E42 is an acidic residue on a helix of the target, a DUF1127 domain-containing protein from Roseobacteraceae, and all three CDR loops of the starting nanobody touch it. Nearby are the target's hydrophobic L43 and I54, acidic D50 and D53, and a helical patch from I64 to M71. All structures and effects on binding here are a model's presumably reasonable guesses, not measurements.

Target sequence: MTAITHTRPHFLHGTFAALAGVRARFAENRRRNAAYNKTFNELSAMTSRDLADIGLNRFDIPRIAAEAADMK

Starting nanobody: DVQLVESGGGVVQPGGSLRLSCVASGYSISRLVLGWYRQAPGKEREKVAHILISGYTLYADSAKGRFTISRDESKNTVYLQMNSLRPEDTAAYYCRAIDIRRNESYWGQGTLVTVSS

The two are predicted to dock like this:
Amino acid sequence: MTAITHTRPHFLHGTFAALAGVRARFAENRRRNAAYNKTFNELSAMTSRDLADIGLNRFDIPRIAAEAADMK
Amino acid sequence: DVQLVESGGGVVQPGGSLRLSCVASGYSISRLVLGWYRQAPGKEREKVAHILISGYTLYADSAKGRFTISRDESKNTVYLQMNSLRPEDTAAYYCRAIDIRRNESYWGQGTLVTVSS
Repeated sequence: MTAITHTRPHFLHGTFAALAGVRARFAENRRRNAAYNKTFNELSAMTSRDLADIGLNRFDIPRIAAEAADMK
Repeated sequence: DVQLVESGGGVVQPGGSLRLSCVASGYSISRLVLGWYRQAPGKEREKVAHILISGYTLYADSAKGRFTISRDESKNTVYLQMNSLRPEDTAAYYCRAIDIRRNESYWGQGTLVTVSS
């Protein structure tokens, strides 16, 4: 009876490995997005004067946030 | 209020190295944008390096490749490692902390770096 449910053990093992791979990539993407948002929000909350004082303008913010997300 | 105390300045020959330290008290540096500035006699204060809350680092063109900003949260301290020093690096060096949430910034009293033969 139970054998008819999902065929061979290799099929079930491969399915779990594929899901683990997808979960790992999904978790990495969530981590990168969180890191991006952290830096983006940090810089966006600064005044334009403080941004200029550290060598940036508002047009730099998406680029810097992306670079910061790639560091870790 | 955040208080900042710099140390590590001194007299060094061209090509030498110094490590500046800035100890913060009253607030955790993990919540602050930290930086180093310098002012040479007769010149305007200029940025040298910054480290963001995220850990991302920024450098002035004059510092790239020679200076490294870093921090140690367990000691509530930010550092500036200065290598390959030149006479034009002679200045008073100031630590700055920016508290974005309160829209405030804080300055240390400075430490003097003299690069001379």

Numbering is sequential along each chain, not by an antibody scheme. Each trial makes replacements in the reference, the best design so far, initially the starting nanobody.

## Trial 1

The binder's S54 hydrogen-bonds to target T39, Y56 lies against the I64–M71 patch and hydrogen-bonds to E67, and I100 touches E42, A45 and M46. Are S to P at position 54, Y to K at 56 and I to L at 100 neutral for predicted binding?

Result: No, detrimental. Lysine forms a salt bridge with target E67, but proline loses the T39 bond and leucine loses A45. Those losses, or the missing aromatic ring, may outweigh the charge pair.

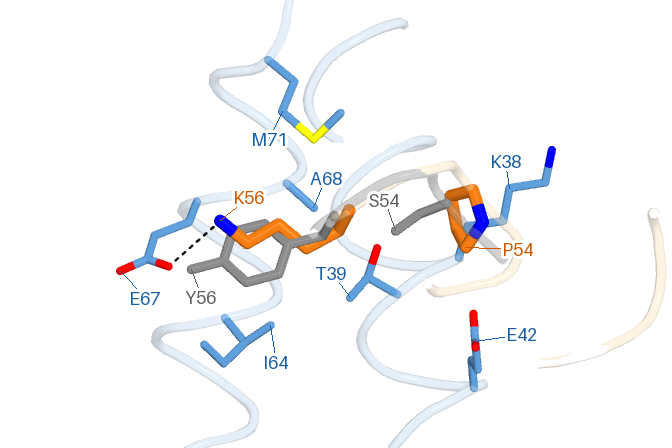
Replacements at 54 and 56 near target T39 and E67, with old side chains gray, new ones orange and target residues blue. Each close-up shows one of several predicted models, with close polar atoms joined by dashes; the text follows the consensus of the predictions, so the two can differ.

## Trial 2

The binder's R96, in CDR3, forms salt bridges with target D50 and D53. What affinity change is expected from R to G at position 96, with S to T at 54 and Y to W at 56?

Result: A decrease. Glycine loses both bridges, threonine the bond to target T39, and tryptophan the I64 contact and E67 bond. Any of these could be responsible.

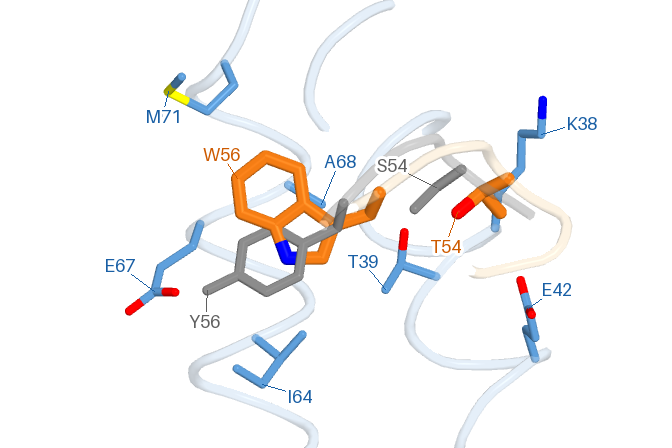
Tryptophan 56 and threonine 54 near target K38, E67 and M71.

## Trial 3

The binder's L52, in CDR2, rests against target L43. Is predicted binding gained or reduced with L to E at position 52?

Result: Greatly reduced. The model cannot place this variant reliably. A carboxylate probably suits neither the hydrophobic surroundings nor the target's nearby E42.

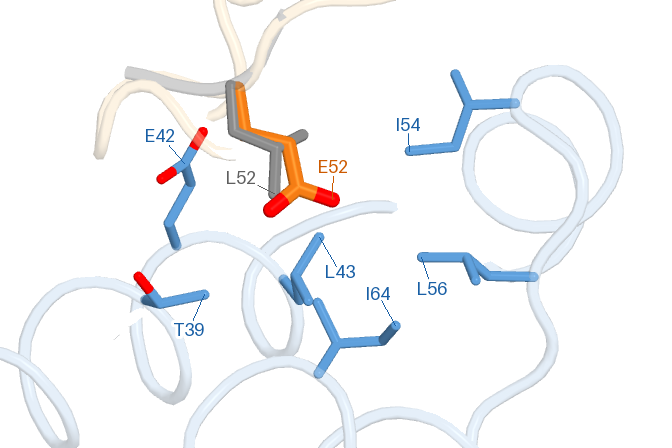
Glutamate 52, overlaid on the reference pose, near target E42 and L43.

## Trial 4

The binder's I53 touches target E42 and hydrogen-bonds to it through the backbone. Does the model tag I to T at position 53 as better, worse or a tie?

Result: Better. Threonine keeps both interactions, and its hydroxyl adds another hydrogen bond to E42, the likely source of the gain. This variant becomes the reference.

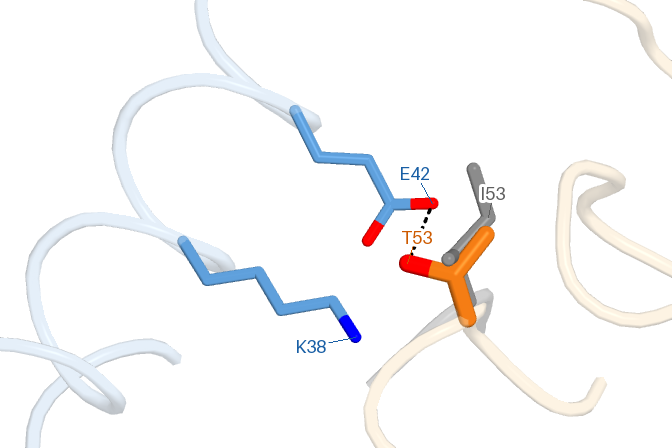
Threonine 53 near target K38 and E42.

## Trial 5

The binder's V33, in CDR1, sits against target E42. Is modelled binding tighter or looser after V to R at position 33?

Result: Much looser. Arginine meets target M46 instead of pairing with E42, and the binder's R96 loses its bridge to D50. The long side chain seems to unsettle neighbouring contacts.

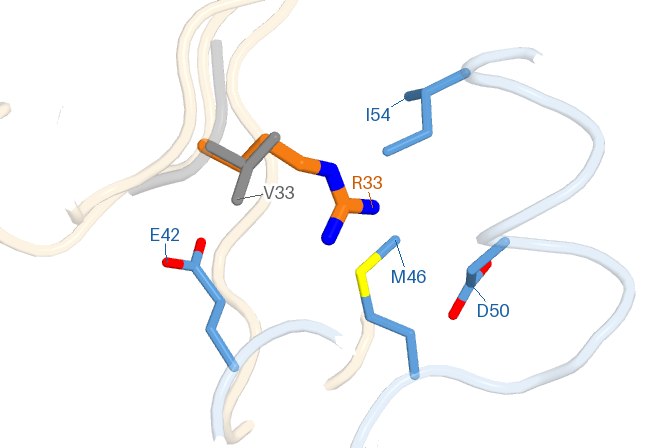
Arginine 33 near target E42, M46 and D50.

## Trial 6

Suppose the binder residue facing target L43 were enlarged, with L to F at position 52. Would the design be a poorer binder in the model?

Result: Yes, far poorer. Phenylalanine touches target E42 and I54 as well as L43, so more contact is not necessarily better. The ring may be too bulky here.

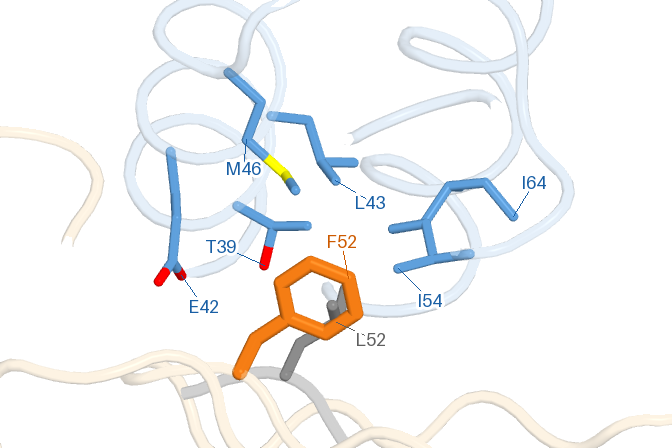
Phenylalanine 52 among target E42, L43 and I54.

## Trial 7

The binder's L34, in CDR1, has no lasting contact with the target. Is L to M at position 34 neutral for predicted binding?

Result: Yes, about neutral. Methionine is similarly hydrophobic and also stays off the interface. The reference keeps leucine.

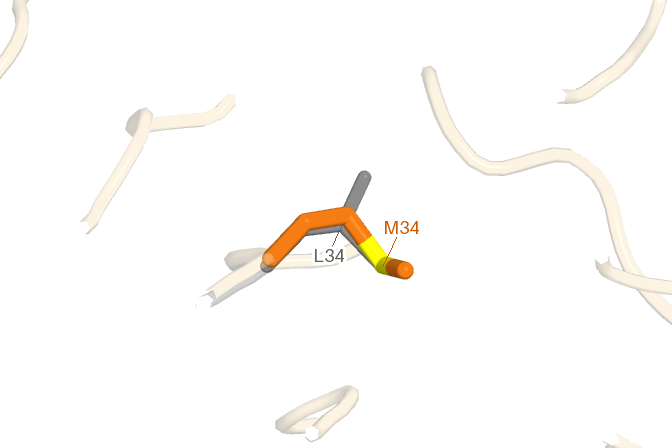
Methionine 34, with no target residue close enough to draw.

## Trial 8

The binder's V33 and L52 contact target E42 and L43 respectively, while N103 grazes T47 and D50. What affinity change is expected from V to N at position 33, L to V at 52 and N to E at 103?

Result: A large decrease. Asparagine hydrogen-bonds to target E42, but valine hardly reaches L43 and glutamate makes no lasting contact. Thinner hydrophobic packing is a plausible cause, though not isolated.

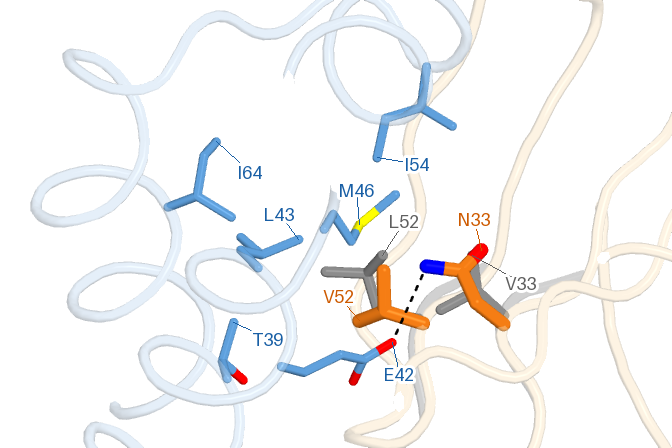
Valine 52 and asparagine 33 near target E42 and L43.

## Trial 9

The binder's T53, S54 and Y56 hydrogen-bond to target E42, T39 and E67 respectively. Is predicted binding gained or reduced with T to I at position 53, S to A at 54 and Y to F at 56?

Result: Gained, although all three hydroxyls go. Alanine nestles against target K38 and T39, with backbone hydrogen bonds to E42 and K72. Phenylalanine still covers I64, E67, A68 and M71. A closer fit may repay the lost bonds, but this trial cannot divide the credit. The variant becomes the reference.

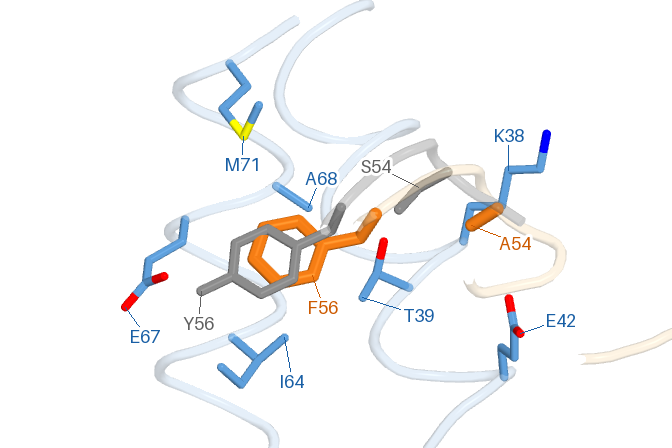
Phenylalanine 56 and alanine 54 near target K38, T39, I64 and M71.

## Trial 10

The binder's A54 now contacts target K38, T39, E42 and K72. Does the model tag A to S at position 54 as better, worse or a tie?

Result: Worse. Serine hydrogen-bonds to target T39 and E42 but loses the backbone bond to K72. Its hydroxyl may not repay the cost of shedding water. This single reversal suggests alanine contributes to the preceding gain.

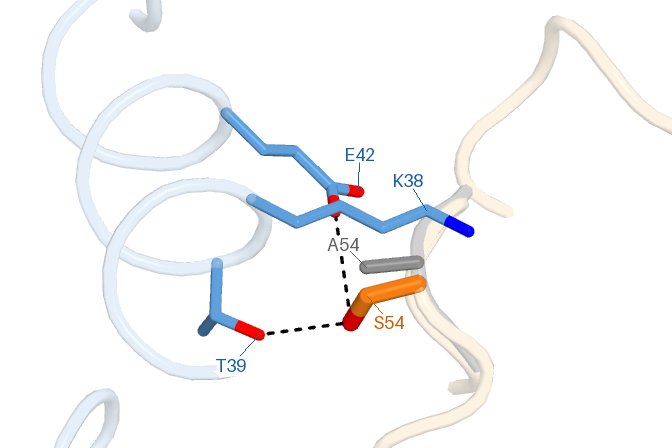
Serine 54 near target K38, T39 and E42.

## Trial 11

In the reference, V33 only brushes target E42, A54 adjoins K38 and T39, and I100 covers A45 and M46. Is modelled binding tighter or looser after V to R at position 33, A to E at 54 and I to M at 100?

Result: Much looser, with no dependable binding arrangement. Arginine 33 is already unfavorable alone in trial 5, and glutamate may add repulsion from target E42.

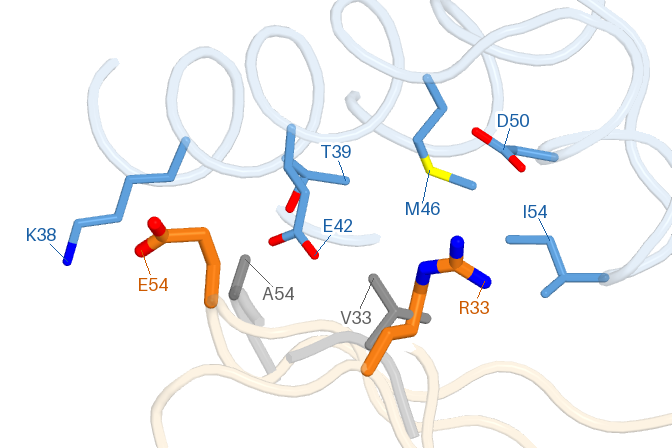
Glutamate 54 and arginine 33 near target K38, E42 and M46.

## Trial 12

The binder's S28 and E104 stay off the interface, and N103 grazes target T47 and D50. With S to A at position 28, N to D at 103 and E to A at 104, would the model expect a poorer binder?

Result: No, about as good as before. Neither alanine engages the target. Aspartate brings a like charge near target D50, perhaps too exposed to matter. None is carried forward.

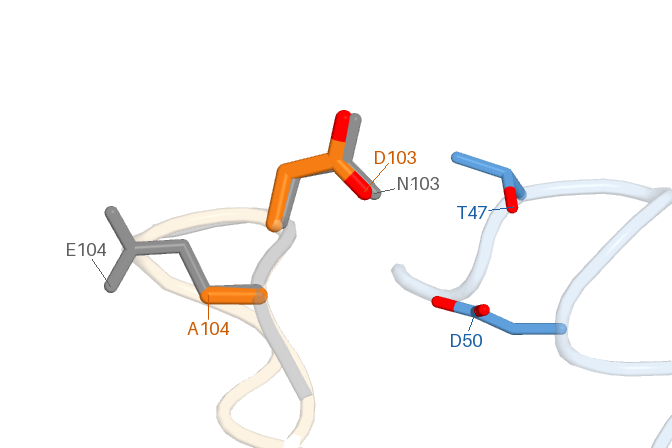
Aspartate 103 and alanine 104, shown with target T47 and D50.

## Trial 13

The binder's R101, in CDR3, has no stable partner on the target. Is R to P at position 101 neutral for predicted binding?

Result: Yes, roughly neutral. Proline has no partner either, and the loop apparently tolerates its rigidity. The reference keeps arginine.

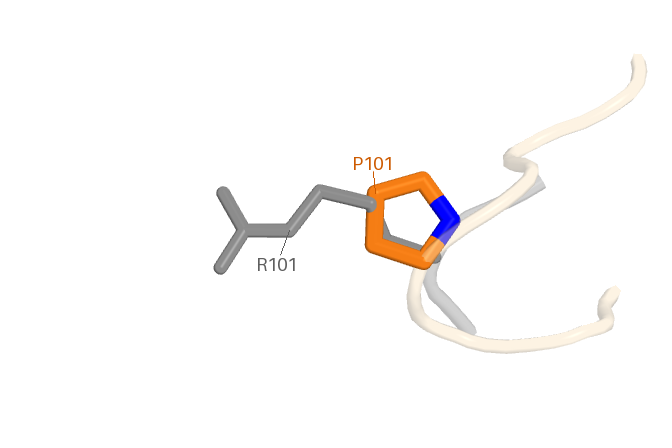
Proline 101, with no target residue near enough to show.

## Trial 14

The binder's V33 and G55 lightly touch target E42 and K72 respectively, while A54 adjoins K38 and T39. What affinity change is expected from V to K at position 33, A to M at 54 and G to Y at 55?

Result: A large decrease, and the model settles on no reliable complex. All three replacements add bulk, so crowding is plausible, but no contacts can confirm it.

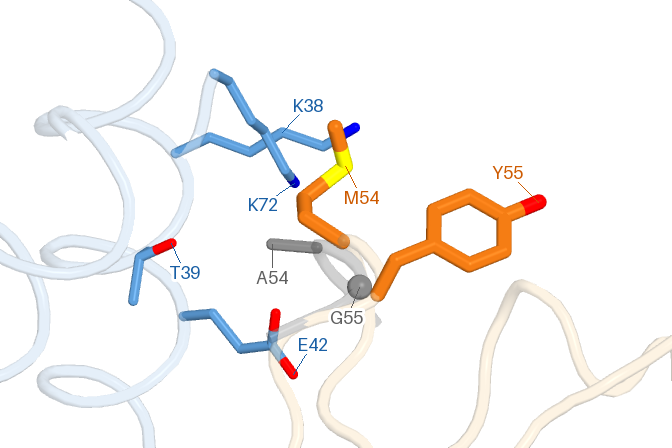
Methionine 54 and tyrosine 55, overlaid on the reference pose, near target T39 and K72.

## Trial 15

The binder's F56 covers the target's I64–M71 patch, L58 meets target I54 and L56, and I98 skims D50 and I54. Is predicted binding gained or reduced with F to L at position 56, L to F at 58 and I to T at 98?

Result: Greatly reduced. Leucine 56 retains only target M71, and threonine just skims D50. Phenylalanine 58 reaches I64, but the binder's framework K47 stops lying against target I54 and G55. The loss may reflect poorer packing in both areas.

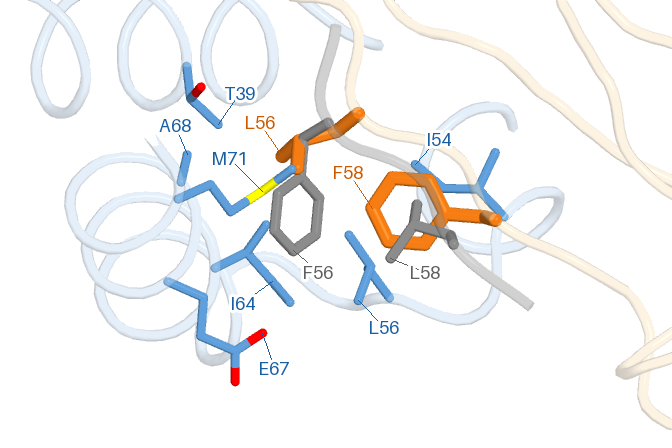
Leucine 56 and phenylalanine 58 near target I54, I64 and M71.

## Trial 16

The binder's G55 brushes target K72, F56 covers the helical patch, and R96 pairs with D53. Does the model tag G to L at position 55, F to L at 56 and R to G at 96 as better, worse or a tie?

Result: Far worse. Leucine 55 only grazes target M71, leucine 56 loses E67, and glycine gives up the salt bridge. Losing the ring, the charge pair or flexibility at 55 could each contribute.

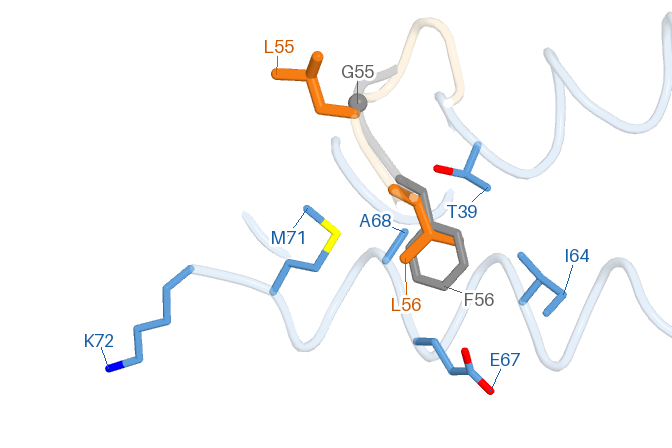
Leucines 55 and 56 near target E67, M71 and K72.

## Trial 17

The binder's L52 meets target L43, G55 brushes K72, and I100 covers A45 and M46. Is modelled binding tighter or looser after L to Y at position 52, G to T at 55 and I to N at 100?

Result: Much looser, with no trustworthy placement. Tyrosine may fit as badly as phenylalanine does at 52, and asparagine puts a polar group by a hydrophobic surface.

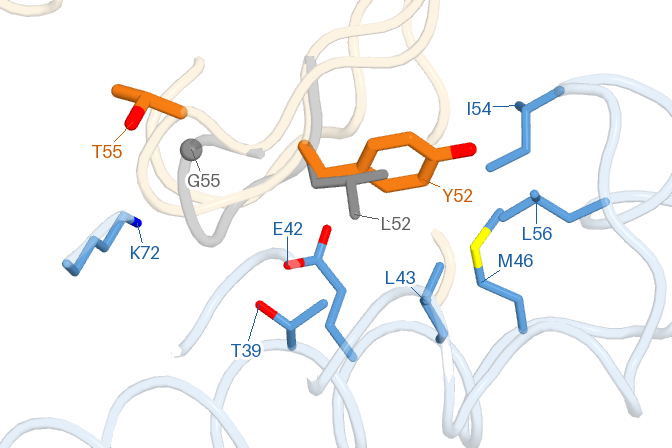
Tyrosine 52 and threonine 55, overlaid on the reference pose, near target L43 and K72.

## Trial 18

The binder's V33, L52 and G55 lie by target E42, L43 and K72 respectively. Suppose V to A at position 33, L to V at 52 and G to Y at 55 were present. Would predicted binding be poorer?

Result: Yes, far poorer, and the placement is uncertain. Valine 52 and tyrosine 55 each appear in an earlier unfavorable combination, so either is suspect.

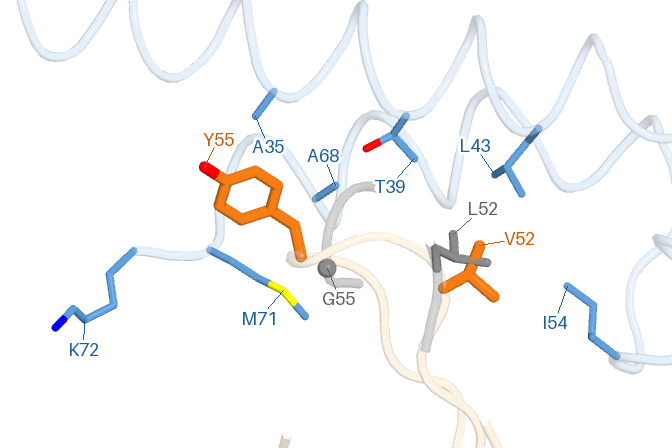
Valine 52 and tyrosine 55 near target L43, M71 and K72.

## Trial 19

The binder's N103 lies at the interface edge, by target T47 and D50. Is N to D at position 103, alone, neutral for predicted binding?

Result: Yes, about neutral. Aspartate again approaches the like-charged target D50 without evident cost, perhaps because water screens it. The reference stands.

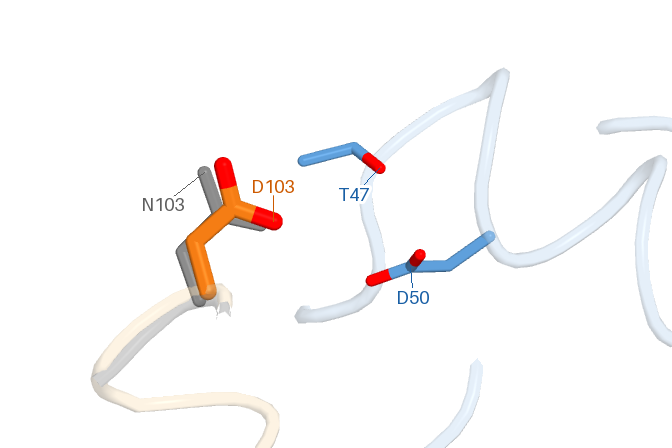
Aspartate 103 near target T47 and D50.

## What this target wants

The best design comes from trial 9 and differs from the start by S to A at position 54 and Y to F at 56. It is predicted to bind better than the start, with moderate confidence in its interface.

Final nanobody: DVQLVESGGGVVQPGGSLRLSCVASGYSISRLVLGWYRQAPGKEREKVAHILIAGFTLYADSAKGRFTISRDESKNTVYLQMNSLRPEDTAAYYCRAIDIRRNESYWGQGTLVTVSS

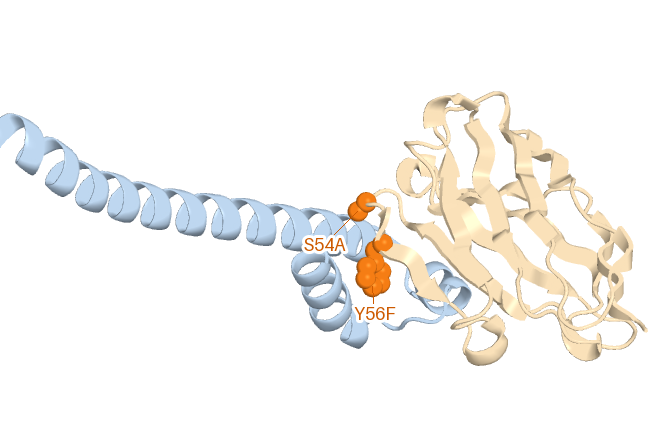
The final complex, with the target pale blue, the binder pale orange and the changed side chains as orange spheres.

The predictions favor a close-fitting, mostly hydrophobic CDR2: leucine at 52 against target L43, small alanine at 54 by K38 and T39, and phenylalanine at 56 over I64, E67, A68 and M71, though that ring's benefit is never isolated. Position 53 holds target E42 through its backbone. Isoleucine serves there, and threonine improves the starting design but is untested alongside alanine 54.

Around this core, the favored design keeps R96 paired with target D53 and I100 against A45 and M46. Its Y37 hydrogen-bonds to the target's D53 backbone, while K47, H50 and L58 gather around target I54. Binder positions 28, 34, 101, 103 and 104 tolerate the replacements tried, without predicted gain.

The predictions argue against glutamate or phenylalanine at 52, arginine at 33 and a return to serine at 54. Replacing the binder's G55, R96 or I100, or shrinking L52 or F56, also looks risky, though only on evidence from combinations. In these models, an extra contact or hydrogen bond does not guarantee a better fit.